# Reading a minibinder interface on limonene-1,2-epoxide hydrolase

The target is limonene-1,2-epoxide hydrolase, an enzyme from Pseudomonadota.

Target sequence: MSPIDTVQSFVASWRQNRAAINDSVRRYLAPDCIYENVGLSRTCGPEEAIAFFDQFATQIPFESIDVTMLAIATQGDTVLTERIDDIKAADGTTLVSLRVMGIFKLHDGKIHAWRDYFDTAPFATR

Starting minibinder, 78 residues: SEETKELFEYRKEARRDPRARRKFARAFAELFPDVDEAEFLAILGDPREAVRAFFIVMRFVQENPGRVRDALEAYRRQ

The two are predicted to dock like this:
Amino acid sequence: MSPIDTVQSFVASWRQNRAAINDSVRRYLAPDCIYENVGLSRTCGPEEAIAFFDQFATQIPFESIDVTMLAIATQGDTVLTERIDDIKAADGTTLVSLRVMGIFKLHDGKIHAWRDYFDTAPFATR
Amino acid sequence: SEETKELFEYRKEARRDPRARRKFARAFAELFPDVDEAEFLAILGDPREAVRAFFIVMRFVQENPGRVRDALEAYRRQ
């Protein structure tokens, strides 16, 4: 699969349910993959990323993430995405909508770095 | 970790119960001086700020993994 196809398959999995999100993380993230919500959180490897999503779900009871891909491009092993991520409850209600610039570094069909940048002003303490 | 899960359970209580909310905000601000108690109290009480509250707590857990038990103890004392 091309790097673009890999990233698109990864994020397309998220709209199904939380189990599909966790399965996609296990399938696509390398054991040493650094996942960041930049300036907010950082995990290493698939199990830490899954623990992050599980913990998030206890606080914001989401069941899926509906991704609208606005732009996608690649340079070498890097995939750059502009997305709208709609974090949804089980009944389809959008709980949070984030405009995201996401960077993915791929090697041998696995994601080794995943960095999401979004407006953190709503999340600042000051 | 089990302590992290428990901390987030107290954070959920803080959304629903004003007394628990005040205890959580005070305990957290005492151990994490970069957090303003009054601002955090307001964040904890506003459902629209749930993602913000989540990331504030998660960031401290990730930056201070050895102090999560201290936060739980500080909460329980109040």

The target's site combines a helical face (Phe52, Gln55, Phe56, Gln59 and the adjoining Ile60), a strand (Leu40 to Arg42) and a tail (Ala121 to Arg126). The binder meets it mainly through helices 1 and 4.

All structures and binding effects here come from prediction, not from laboratory tests. Each design mutates the incumbent, the best binder so far, and its mutations carry forward only if it takes over that role.

## 1. F8L

Problem: What does F8L do in binder helix 1?

Solution: Predicted affinity decreases. Like phenylalanine, leucine rests against target Gln55 and Gln59 and keeps a backbone hydrogen bond to Gln59. The contacts leave the loss unexplained, though a broad ring may cover these glutamines better.

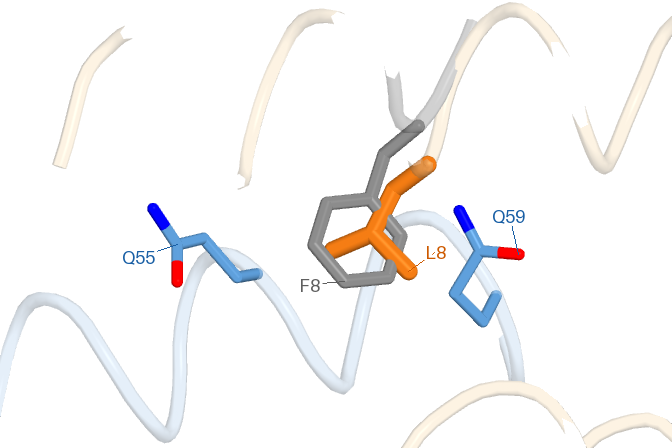
F8L beside target Gln55 and Gln59, with the old side chain gray, the new one orange and target residues blue. Throughout, dashed lines are the polar contacts of just the one model drawn; the discussion ignores those that don't recur across predictions.

## 2. R52K

Problem: How does R52K fare in helix 4?

Solution: Predicted affinity holds about level. Arginine hydrogen-bonds to the backbone of target Pro122 and Ala124. Lysine keeps only the Ala124 bond but still lies against target Phe123, which apparently suffices.

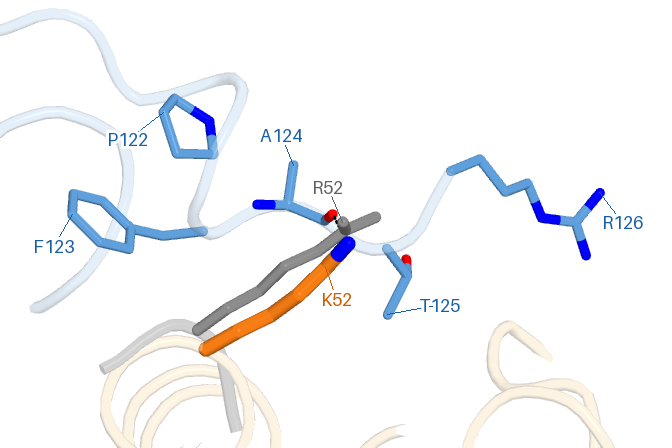
R52K beside target Pro122 to Arg126.

## 3. R52Y

Problem: What about an aromatic ring there, R52Y?

Solution: The modelled interaction is essentially unchanged. Tyrosine gives up both hydrogen bonds and touches only target Phe123. Meanwhile binder Glu39 gains a salt bridge to target Arg126, which may compensate.

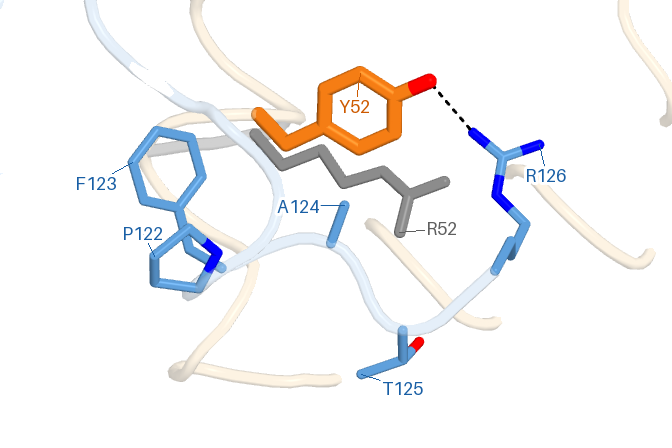
R52Y beside target Pro122 to Arg126.

## 4. K5R/R52W/F55Y

Problem: What follows from K5R/R52W/F55Y, spanning helices 1 and 4?

Solution: The modelled interaction gets weaker. Binder position 5 still only grazes target Gln55. Trp52 trades arginine's hydrogen bonds for one to the target's Phe123 backbone, while Tyr55 adds a hydrogen bond to target Asn37 and contact with Phe118. New contacts evidently guarantee nothing, and no single mutation can be blamed.

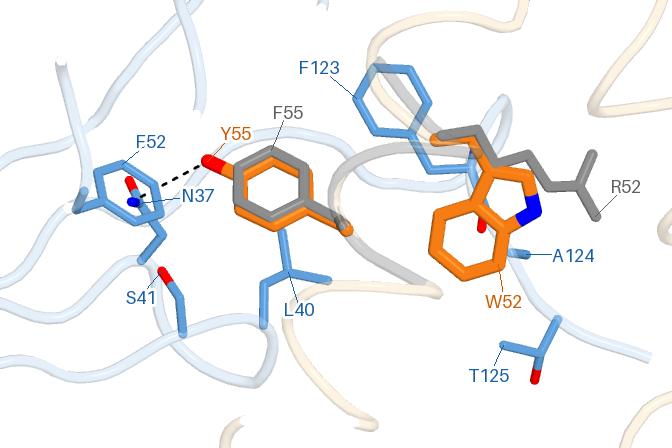
F55Y and R52W near target Asn37, Leu40, Phe52 and Phe123.

## 5. E39Y/E49N/V51I

Problem: How does E39Y/E49N/V51I, in helix 3, a loop and helix 4, compare?

Solution: Predicted affinity is about the same. Binder Ile51 meets the same hydrophobic target residues as valine: Phe56, Ile60, Val96 and Phe123. Positions 39 and 49 have little target contact before or after.

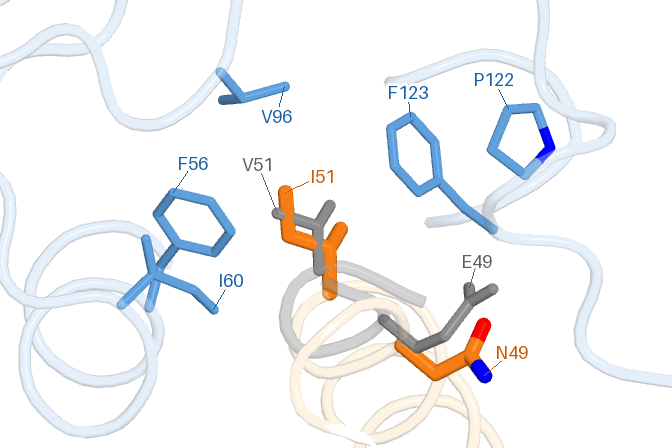
V51I and E49N near target Phe56, Ile60, Val96, Pro122 and Phe123.

## 6. E39F/A50D/F54H

Problem: Where does E39F/A50D/F54H, in helices 3 and 4, lead?

Solution: Predicted affinity falls steeply, and no reliable bound arrangement emerges. In the incumbent, Ala50 touches target Ile60, and Phe54 nestles among target Phe52, Gln55, Phe56 and Gln59. Polar replacements plausibly suit these largely oily surroundings poorly, but the three effects cannot be separated.

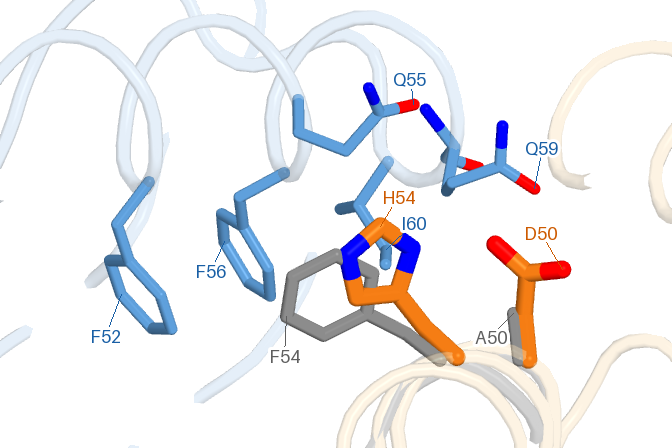
F54H and A50D overlaid on the incumbent's pose, near target Phe52, Phe56 and Ile60.

## 7. D36E

Problem: What does lengthening a loop acid, D36E, do?

Solution: Predicted affinity hardly moves. Aspartate skims target Arg126, and glutamate skims Thr125 and Arg126. Opposite charges meeting so loosely probably contribute little.

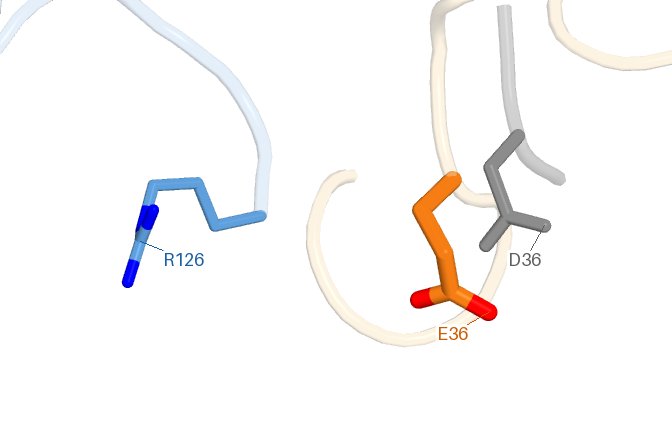
D36E near target Arg126.

## 8. Q62D

Problem: How does Q62D, farther along helix 4, fare?

Solution: Predicted affinity is lower. Aspartate retains glutamine's contact with target Ser41 and its hydrogen bond to the Arg42 backbone, so the contacts offer no explanation. Partly shielding a charge from water may carry a cost.

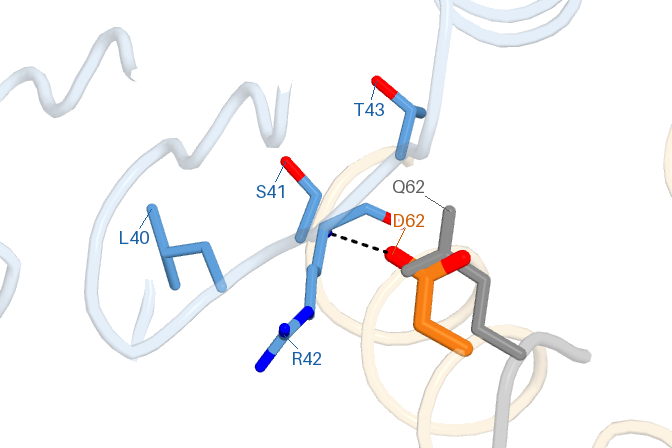
Q62D beside target Leu40 to Thr43.

## 9. F54R

Problem: What happens with F54R in helix 4?

Solution: It is predicted to destabilize the complex severely, leaving the binder's placement uncertain. The original ring sits against target Phe52 and Phe56, aromatic neighbours that are probably poor hosts for a charged side chain.

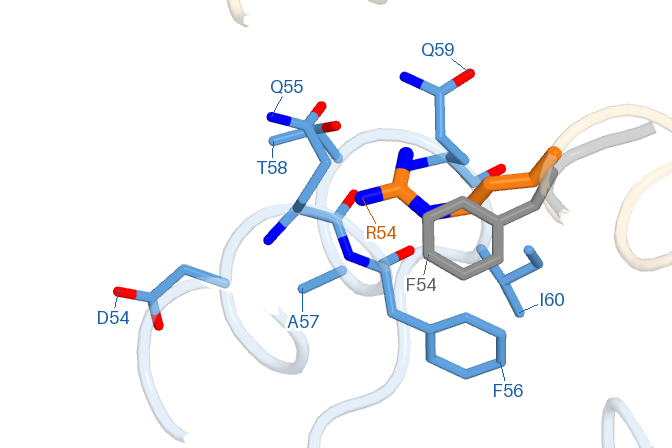
F54R overlaid on the incumbent's pose, beside target Asp54 to Ile60.

## 10. R59Q

Problem: What comes of removing a helix 4 charge with R59Q?

Solution: The modelled interaction stays much as it is. Where arginine only brushes target Gly39 and Leu40, glutamine hydrogen-bonds to the Gly39 backbone and leans on Leu40. Binder Val51 and Phe55 lose contact with target Val96 and Asn37 respectively, perhaps cancelling the gain.

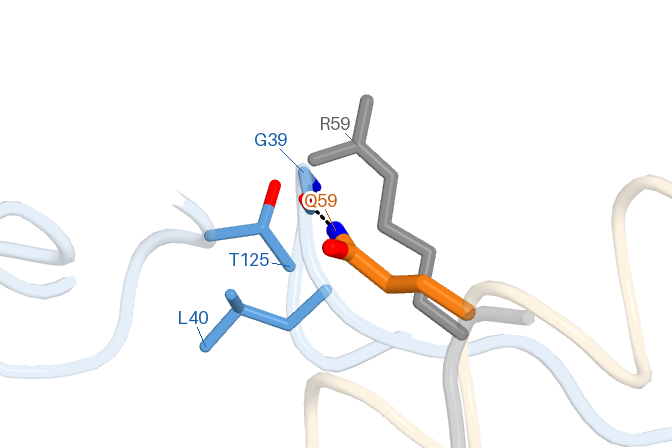
R59Q near target Gly39, Leu40 and Thr125.

## 11. K12T/R52D/F55T

Problem: How does K12T/R52D/F55T, in helices 1 and 4, compare?

Solution: Predicted affinity is far lower, with no dependable binding geometry. Binder Lys12 is peripheral, but Arg52 holds the target's tail and Phe55 touches target Leu40 and Phe52. Shortening those two could remove much of the grip, though neither is isolated here.

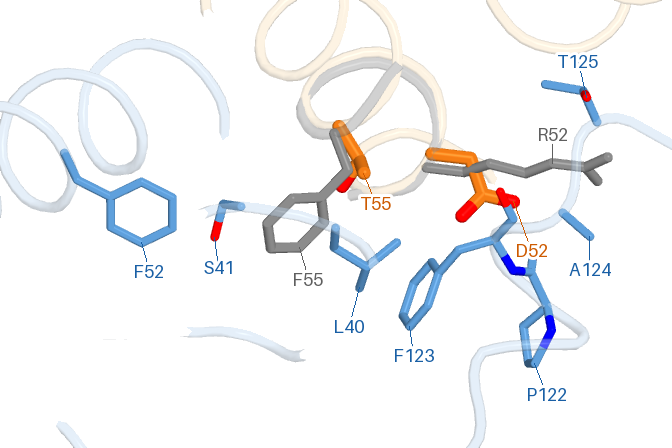
F55T and R52D overlaid on the incumbent's pose, near target Leu40, Phe52 and Phe123.

## 12. F8H

Problem: What does a different ring in helix 1, F8H, bring?

Solution: The modelled interaction gets much weaker, and the binder cannot be placed with confidence. Histidine is smaller and more polar than the phenylalanine lying on target Gln55 and Gln59. Together with F8L, this suggests that size and hydrophobicity both matter.

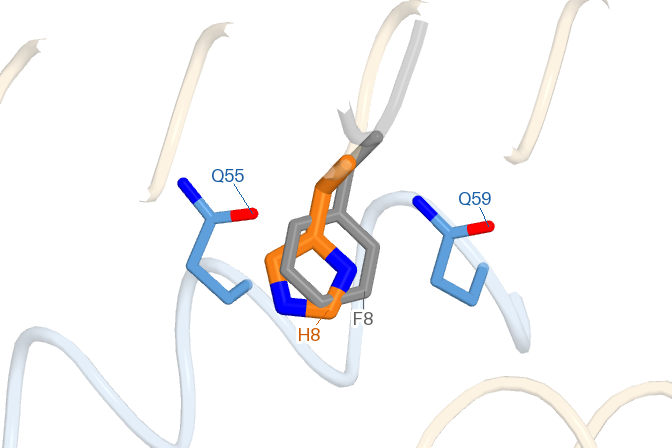
F8H beside target Gln55 and Gln59.

## 13. F55A

Problem: What is the effect of F55A in helix 4?

Solution: Predicted affinity decreases sharply, and the complex has no trustworthy arrangement. The incumbent's ring spans target Asn37, Leu40, Ser41 and Phe52, linking strand and helix. A methyl group presumably leaves that space empty.

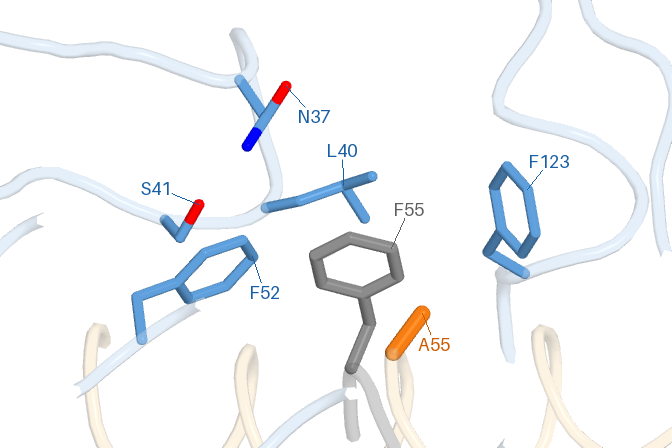
F55A near target Asn37, Leu40, Ser41, Phe52 and Phe123.

## 14. D34G

Problem: How does a glycine in a binder loop, D34G, fare?

Solution: Predicted affinity shows no real change. Aspartate only grazes target Arg126 and glycine only grazes Thr125, so there seems to be little to lose.

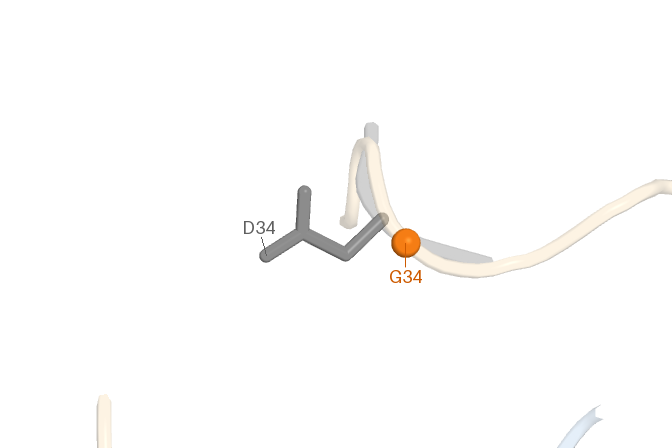
D34G, with no target residue close enough to be drawn.

## 15. F55E

Problem: What does F55E do in helix 4?

Solution: It is predicted to destabilize the complex greatly, and no convincing docking remains. Glutamate is longer than alanine, but would bring a charge to target Leu40 and Phe52. This position appears to need hydrophobic bulk.

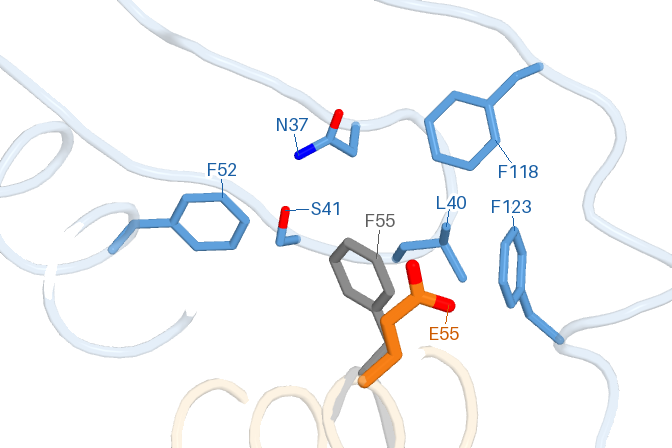
F55E overlaid on the incumbent's pose, near target Leu40, Phe52, Phe118 and Phe123.

## 16. R11L

Problem: What follows from R11L in helix 1?

Solution: Predicted affinity increases greatly, and this design becomes the incumbent. Arginine's hydrogen bond to target Gln59 gives way to leucine packing against the same residue. An exposed hydrogen bond competes with water, so a snug nonpolar contact may be worth more.

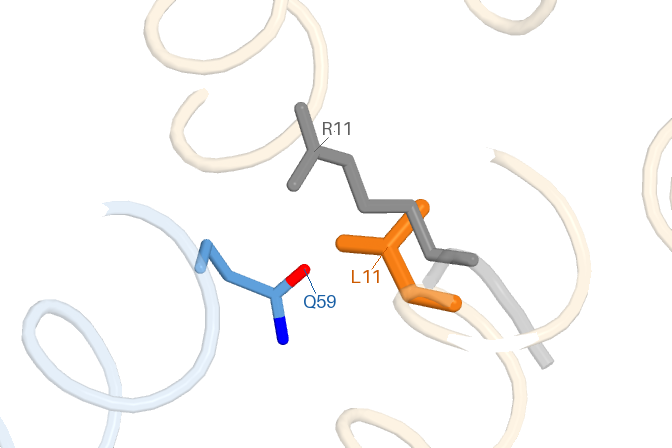
R11L beside target Gln59.

## 17. L11Y

Problem: How does L11Y at the same position compare?

Solution: Predicted affinity is much lower, so Leu11 stays. Tyrosine also rests on target Gln59, and the contacts do not account for the difference. Since leucine outdoes both arginine and tyrosine, the space may favor something compact and nonpolar.

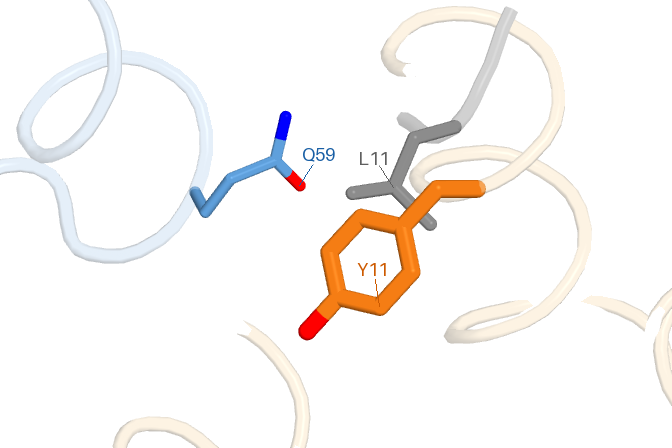
L11Y beside target Gln59.

## 18. F32D/R59K/Q62S

Problem: What comes of F32D/R59K/Q62S, in a loop and helix 4?

Solution: The modelled interaction gets stronger, and all three mutations join Leu11 in the new incumbent. Where arginine only brushes target Leu40, binder Lys59 settles against it and makes a backbone-to-backbone hydrogen bond. Ser62 keeps glutamine's contacts with target Ser41 and the Arg42 backbone and adds packing on Arg42. Position 32 has no lasting target contact either way. A closer fit to the strand may explain the gain, but the credit belongs to the set.

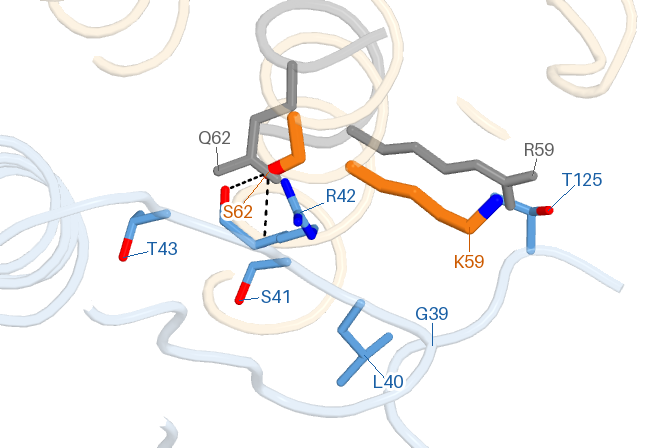
Q62S and R59K beside target Gly39 to Thr43 and Thr125.

## 19. R52S

Problem: What does R52S do in helix 4?

Solution: Predicted affinity drops a long way, so Arg52 stays. Arginine here hydrogen-bonds to the backbone of target Ala121, Pro122 and Ala124, while serine keeps only contact with Phe123. Binder Arg15 also loses its bond to the target's Gln59 backbone. Tyrosine manages without arginine's bonds in the starting background, so lost bulk may matter too.

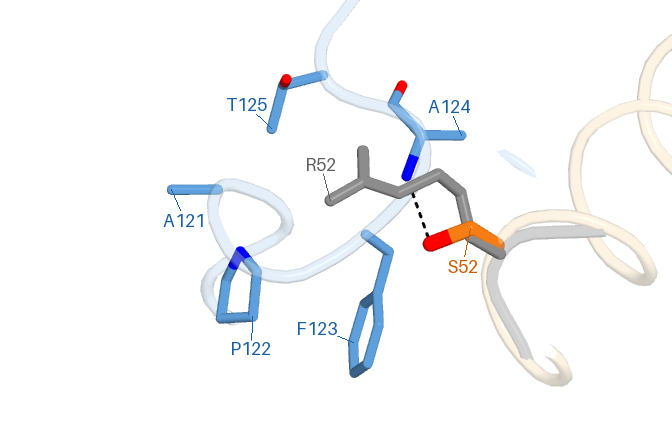
R52S beside target Ala121 to Thr125.

## What this target wants from a binder

The best overall is design 18, carrying R11L/F32D/R59K/Q62S. Its interface is confidently modelled, and its predicted affinity is far higher than the starting binder's.

Final sequence: SEETKELFEYLKEARRDPRARRKFARAFAELDPDVDEAEFLAILGDPREAVRAFFIVMKFVSENPGRVRDALEAYRRQ

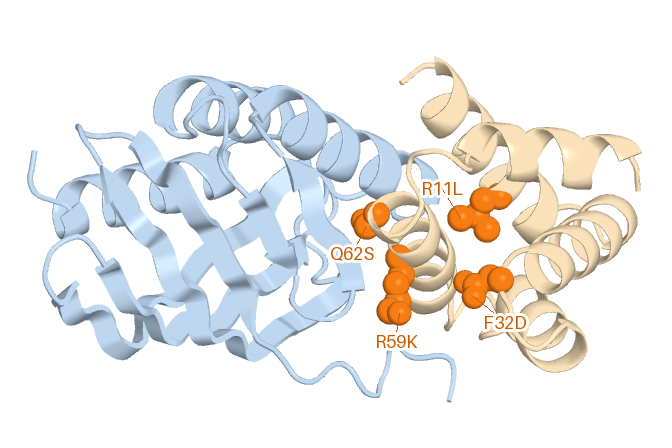
The whole final complex, with the target pale blue, the binder pale orange and side chains that differ from the start as orange spheres.

The predictions favor a hydrophobic centre on binder helix 4. Phe54 and Phe55 both meet target Phe52, supported by Met58, while Val51 faces target Phe56, Ile60 and Phe123. On helix 1, they favor Phe8 and a compact Leu11 against target Gln55 and Gln59, with Arg15 supplying hydrogen bonds to Gln59.

At the target's tail, they favor a long or bulky side chain at binder position 52: arginine, with lysine and tyrosine comparable in the starting background. Along the target's strand, Lys59 and Ser62 are favored as a set with Asp32. Mutations at the loosely touching binder positions 34 and 36 make little predicted difference.

The predictions argue against charge at binder positions 54 and 55, shrinking 52 or 55, leucine or histidine at 8, tyrosine at 11 and aspartate at 62.